# Building a Nanobody Interface on a DUF1059 Domain Protein

The target is a DUF1059 domain-containing protein from Psychromonas, and the binder is a nanobody. Every structure and every change in binding described here was computed by a model that predicts structures and judges their interfaces; nothing was measured. Residues are numbered sequentially along each chain.

Target sequence: MKTMTCRQLGGACEQSFQGETLEEIIEQNKLHIVEMMMQQDEQHIEAARKVKVLMEDSEAKRAWFANKQQLFDELPED

Starting nanobody sequence: QVQLQESGGGLVQAGGSLRLSCAKSGRTDGIDAMGWFRQAPGKEREFVAAISLSLGITNYADSVKGRFTILRDKGMNTAYLQMNSLEPEDTAVYYCAAADLGPLGTIYKVFWGQGTQVTVSS

## G105D

Making G105D in this binder sent predicted binding to the target down by a large margin, so the starting design remained the running best. Gly105, in CDR3, had made only slight contact with the target's Lys30, Ile33, Val34 and Met37. The model could not place Asp105 with confidence. Lys30 might have seemed a natural partner for an acid, but a larger, charged side chain probably suited the nearby hydrophobic residues poorly.

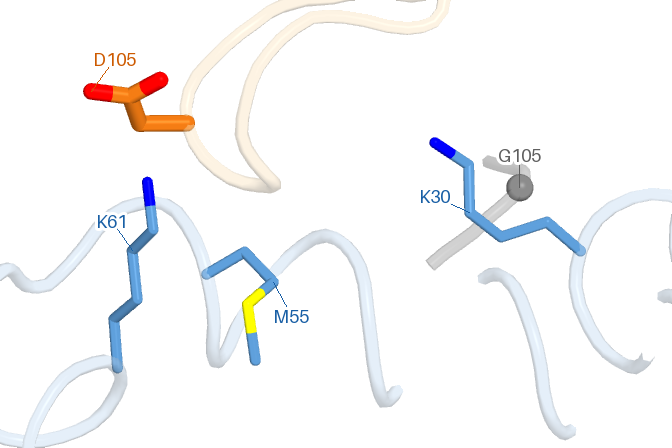
The G105D change laid onto the earlier design's pose, with the old side chain in gray, the new one in orange and target residues Lys30, Met55 and Lys61 in blue. Here and below, any dashes link polar atoms that lie close in one sampled model; the text follows the consensus of the predictions, so the two can differ.

## A33V

When it came to A33V, predicted binding to the target got worse, and the change was dropped. Ala33, in CDR1, had only grazed the target's Leu31, whereas Val33 rested firmly against it. Elsewhere, the binder's Ile57 lost its contact with Glu27, and the backbone of Gly102 lost its hydrogen bond to Lys30. The added bulk may have disturbed these neighbors, at a cost greater than one new hydrophobic contact could repay.

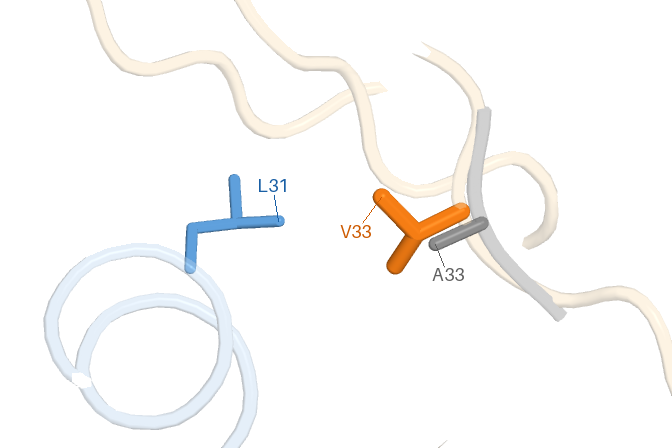
Close-up of A33V with the target's Leu31.

## S54R

Computed against the running best, S54R was positive for binding, and it became part of the new running best. Ser54, in CDR2, had no steady contact with the target. Arg54 was modelled in a salt bridge with the target's Glu23, and neighboring Ile57 added a contact with Glu24. The likely reason is charge: this part of the target is rich in glutamate, which a positively charged side chain can engage.

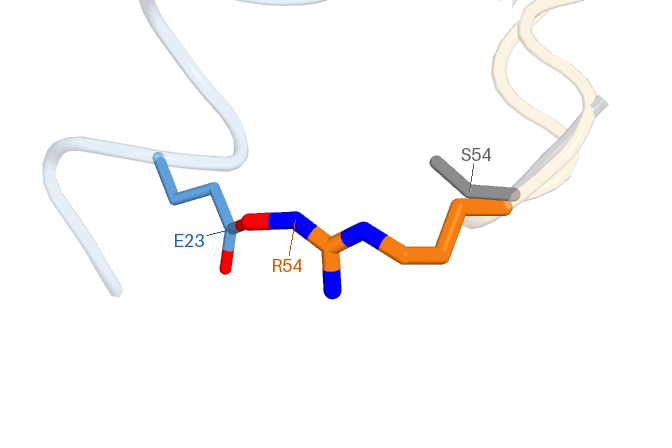
Close-up of S54R with the target's Glu23.

## I57R + G102P

In simulations of the complex, the I57R + G102P design was predicted to bind far less favorably than the running best, which was retained. Ile57, in CDR2, had lain against the target's Glu24, Glu27 and Gln28, while the backbone of Gly102, in CDR3, had hydrogen-bonded to Lys30. Neither Arg57 nor Pro102 could be placed with confidence. Arginine's charge looked compatible with the glutamates, but it evidently did not rescue the pair. Because the two changes came together, the loss cannot be assigned to either.

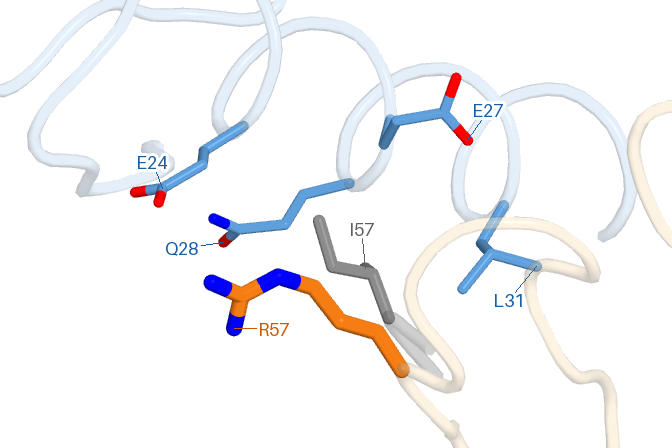
Close-up of I57R with the target's Glu24, Glu27, Gln28 and Leu31.

## T106W + V110M

The predicted effect of T106W + V110M on binding was favorable, and both changes were carried forward. In CDR3, Thr106 had touched the target's Ala48, Val51 and Lys52; Trp106 gave up Val51 but reached Met37 and Arg49 as well as Ala48 and Lys52. Val110, also in CDR3, had made no steady contact, while Met110 met Met38. The backbone hydrogen bond from Gly102 to Lys30 disappeared. Larger hydrophobic side chains probably covered more of the target, though the share owed to each change is unknown.

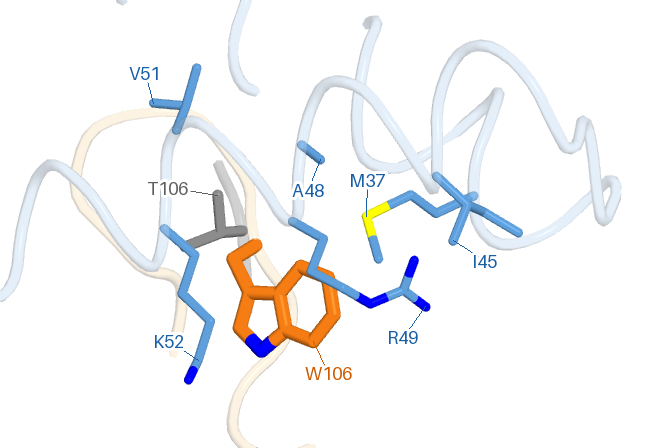
Close-up of T106W with the target's Met37, Ile45, Ala48, Arg49, Val51 and Lys52.

## G105D beside Trp106

Introducing G105D into the new running best gave a large decline in predicted binding, so Gly105 stayed. The glycine still sat lightly against the target's Lys30, Ile33, Val34 and Met37, and the model again found no reliable placement for the aspartate. The changes at positions 54, 106 and 110 had not made the site more tolerant. As before, size and charge beside a largely hydrophobic patch offer a reasonable explanation.

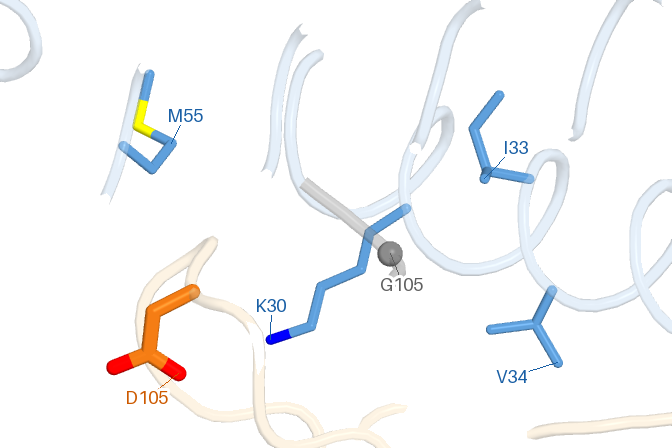
The G105D change laid onto the earlier design's pose, with the target's Lys30, Ile33, Val34 and Met55.

## M110L

With M110L in this binder, predicted binding to the target stayed about where it was, and Met110 was kept. Both side chains lay against the target's Met38. Nearby Ile107 lost its contact with Met37, without a noticeable penalty. Leucine and methionine are both hydrophobic and of similar size, which probably explains why one could stand in for the other.

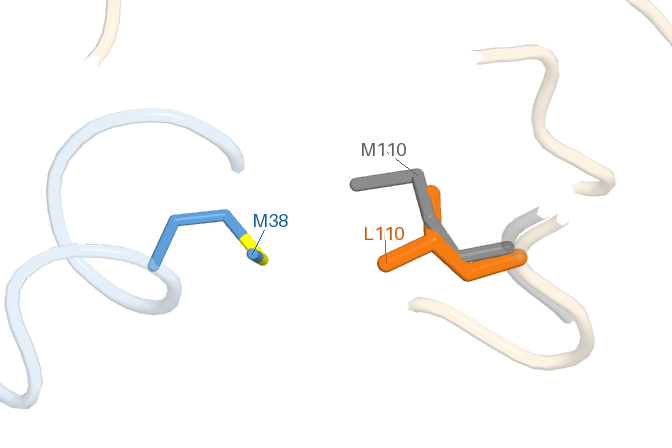
Close-up of M110L with the target's Met38.

## G102N

When it came to G102N, predicted binding to the target was essentially unchanged, and the running best kept its glycine. Gly102 had only brushed Lys30; Asn102 lightly touched Lys30, Lys52 and Met55. Two contacts made by other binder residues vanished: the salt bridge from Asp32 to Lys30 and the packing of Pro103 against Met55. The light new contacts may have offset those losses, but the contacts alone do not settle the matter.

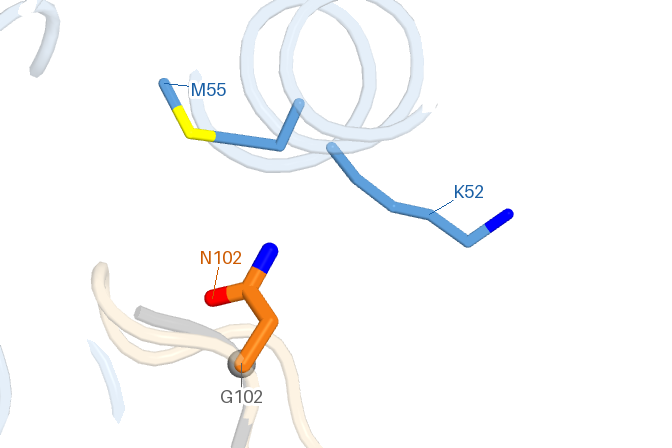
Close-up of G102N with the target's Lys52 and Met55.

## I57H

Computed against the running best, I57H was strongly negative for binding, and Ile57 was retained. The isoleucine had lain against the target's Glu27 and Gln28; His57 kept only Gln28. Around it, Ala50 lost its contact with Leu31, and Ser52 moved from Glu27 to Leu31. A more polar ring probably replaced isoleucine's hydrophobic surface poorly. Here position 57 was changed alone, so the predicted loss can be traced to this substitution.

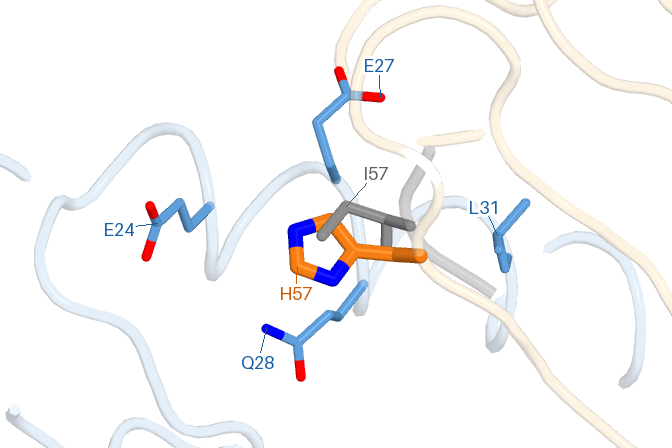
Close-up of I57H with the target's Glu24, Glu27, Gln28 and Leu31.

## L104T

In simulations of the complex, the L104T design was predicted to bind about as favorably as the running best, and Leu104 stayed in place. This CDR3 leucine had packed against the target's Val51, Met55 and Trp64. Thr104 kept Val51 and Trp64 but lost Met55. Threonine is smaller and more polar, so a penalty might have been expected; the two surviving contacts may have been enough to avoid one.

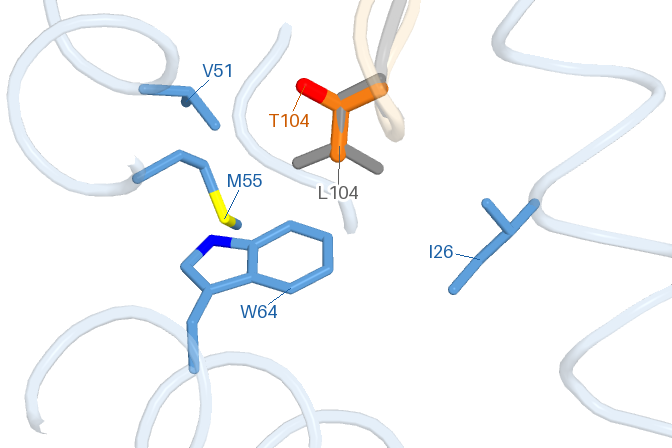
Close-up of L104T with the target's Ile26, Val51, Met55 and Trp64.

## L104F

The predicted effect of L104F on binding was favorable, and Phe104 entered the running best. Where Leu104 had met Val51, Met55 and Trp64, the phenylalanine gave up Met55 but touched Leu9, Gly10, Ile33, Ala48, Val51 and Trp64. Ile107 lost its contact with Met37. The gain probably came from a larger aromatic surface spread across a broad hydrophobic area of the target.

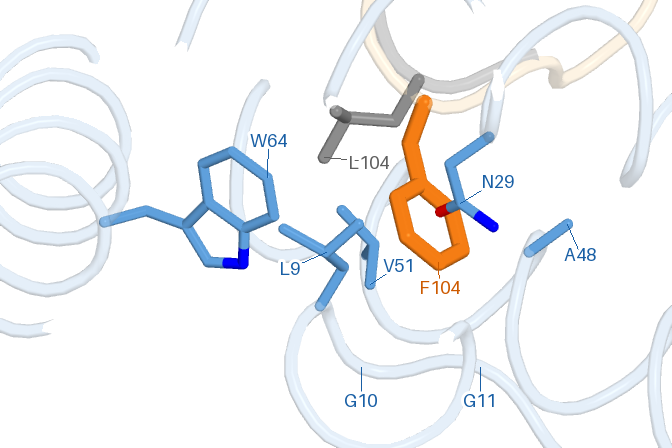
Close-up of L104F with the target's Leu9, Gly10, Gly11, Asn29, Ala48, Val51 and Trp64.

## L101F

Introducing L101F gave a large decline in predicted binding, and Leu101 was kept. In CDR3, the leucine had rested on the target's Lys30 and Val34; Phe101 touched both and added Ile33. Yet the whole binder shifted in its modelled pose. Ser52 and Ile57 lost Glu27, and Asn59 lost its hydrogen bond to the backbone of Leu31, although Arg54 gained a salt bridge with Glu27. The extra bulk probably forced the shift, so a richer local contact came at the expense of the wider interface.

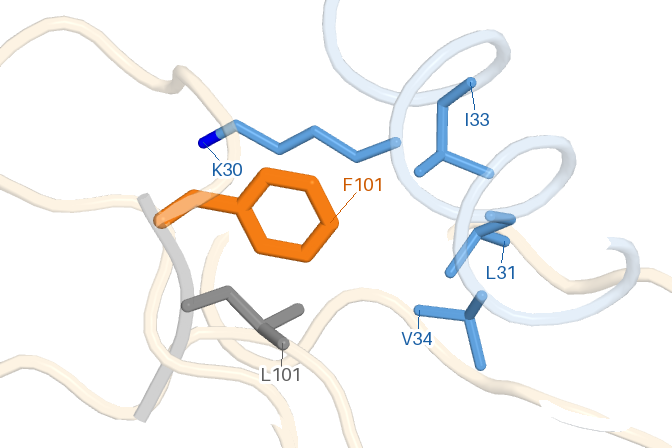
Close-up of L101F with the target's Lys30, Leu31, Ile33 and Val34.

## F104L + W106V

With F104L + W106V in this binder, predicted binding to the target went down, and both aromatic residues stayed. Leu104 returned to Val51, Met55 and Trp64, giving up the wider reach of Phe104. Val106 touched only Val51 and Lys52, where Trp106 had met Met37, Ala48, Arg49 and Lys52. Lost hydrophobic surface is the likely cause. F104L alone would simply restore an earlier, less favored design, but the contribution of W106V was not isolated.

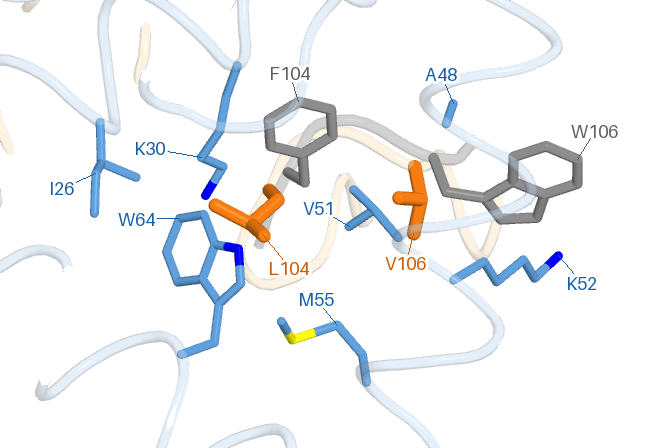
Close-up of F104L + W106V with the target's Ile26, Lys30, Ala48, Val51, Lys52, Met55 and Trp64.

## G105T + M110V

When it came to G105T + M110V, predicted binding to the target got much worse, and neither change was kept. Thr105 packed against the target's Ile33, while Val110 held the contact with Met38 that Met110 had made. Nearby, Phe104 lost Leu9 and Gly10 but gained Met55 and Phe65, and Pro103 lost Met55. Added bulk at position 105 may have displaced Phe104, though the paired changes leave the cause unproven.

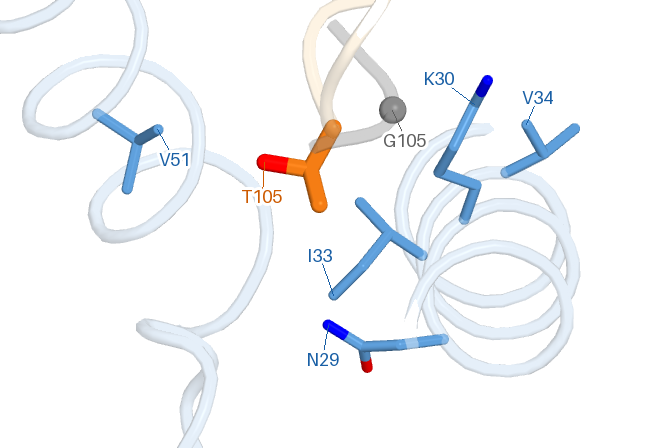
Close-up of G105T with the target's Asn29, Lys30, Ile33, Val34 and Val51.

## L101A

Computed against the running best, L101A was strongly negative for binding, so Leu101 remained. Ala101 still touched Lys30 but no longer reached Val34. The modelled pose shifted again: Ala50 lost Leu31, Ser52 lost Glu27, and Asn59 lost its hydrogen bond to the backbone of Leu31. Alanine probably left too little hydrophobic surface here, just as phenylalanine may have brought too much.

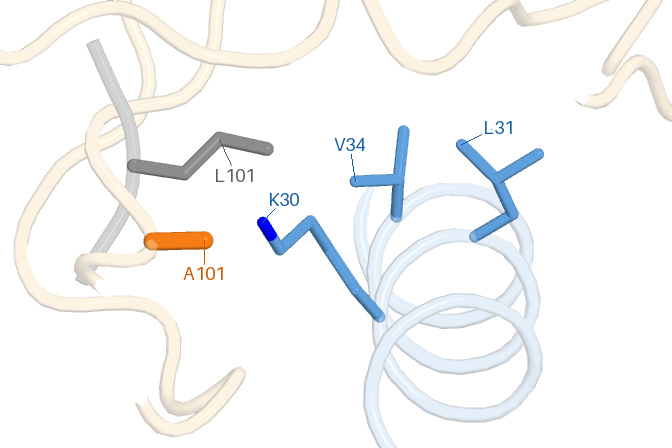
Close-up of L101A with the target's Lys30, Leu31 and Val34.

## A99F

In simulations of the complex, the A99F design was predicted to bind more favorably than the running best, and it took that place. Ala99, in CDR3, had made no steady contact with the target; Phe99 packed against Val34, and Ile107 regained Met37. In exchange, Asp32 lost its salt bridge with Lys30, and Ala50 lost Leu31. New aromatic surface against a hydrophobic residue probably outweighed those losses.

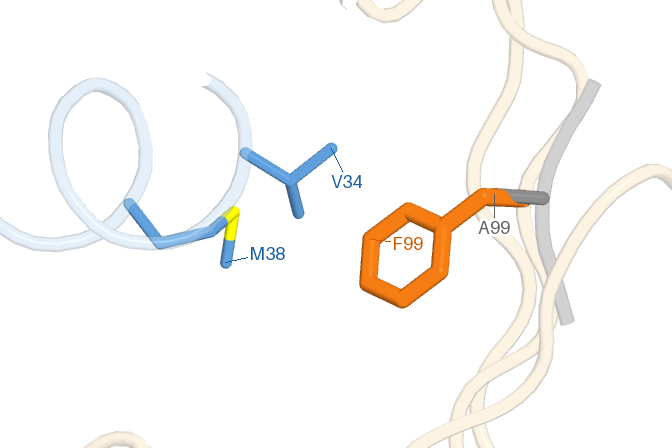
Close-up of A99F with the target's Val34 and Met38.

## M110L beside Phe99

The predicted effect of M110L on binding was again close to null, and Met110 stayed. Leucine kept the contact with Met38. The salt bridge between the binder's Asp32 and the target's Lys30 returned, while Ile107 lost Met37. The likeness of the two hydrophobic side chains remains the simplest explanation.

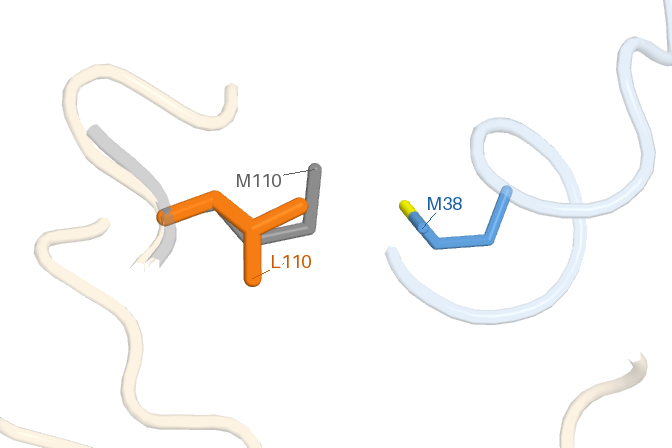
Close-up of M110L with the target's Met38.

## N59S

Introducing N59S brought no clear shift in predicted binding, and Asn59 was retained. This CDR2 asparagine had packed on the target's Leu31 and hydrogen-bonded to that residue's backbone and to Glu35. Ser59 kept only the packing. The contacts do not explain why losing two hydrogen bonds cost so little.

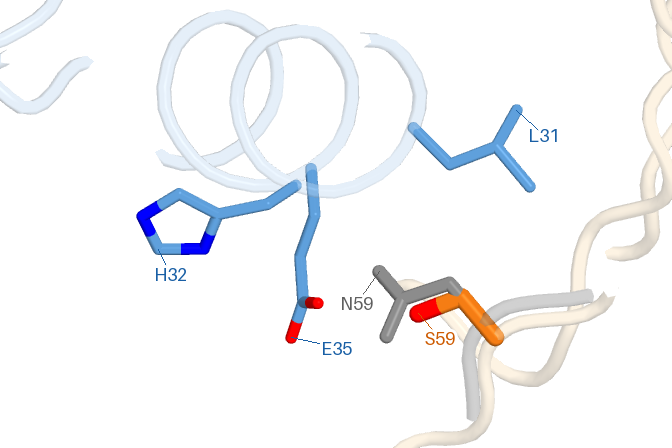
Close-up of N59S with the target's Leu31, His32 and Glu35.

## The final design

The overall best design carried S54R, A99F, L104F, T106W and V110M, and was predicted to bind far better than the starting nanobody.

Final nanobody sequence: QVQLQESGGGLVQAGGSLRLSCAKSGRTDGIDAMGWFRQAPGKEREFVAAISLRLGITNYADSVKGRFTILRDKGMNTAYLQMNSLEPEDTAVYYCAAFDLGPFGWIYKMFWGQGTQVTVSS

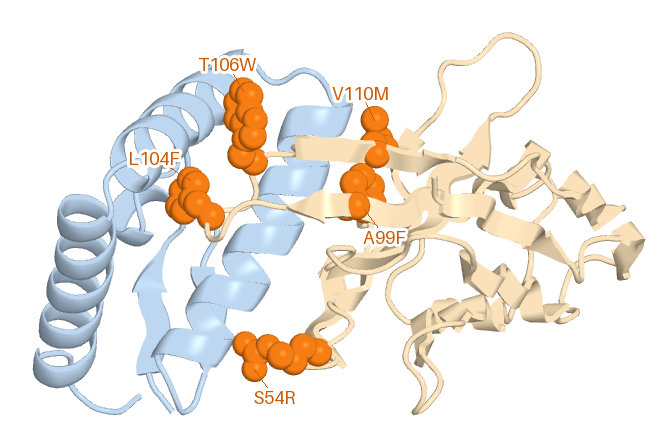
The whole final complex, with the target in pale blue, the binder in pale orange and the side chains that differ from the start as orange spheres.

## What this target wants from a binder

The predictions favor a binder whose CDR3 offers hydrophobic, often aromatic, side chains to the target's helices. Phenylalanine suited position 104, where leucine and threonine were about equal to each other but less favorable. Phenylalanine also suited position 99, against Val34. Tryptophan at 106 arrived with methionine at 110, so its own value is likely but unproven; at 110, leucine served about as well as methionine.

Size has to match the site. Leucine was favored at 101 over both the larger phenylalanine and the smaller alanine. Glycine was favored at 105: aspartate failed there twice, and threonine did so alongside another change. At position 33, alanine was preferred to valine.

In CDR2, the predictions favor arginine at 54, facing Glu23, and isoleucine at 57, where histidine was costly and arginine was tested only alongside a second change. The glutamates nearby therefore do not make every position a good place for a positive charge. Asparagine at 59 and glycine at 102 appear more replaceable, since serine and asparagine, respectively, made little difference. Above all, a new contact is worth having only if the rest of the interface stays in place.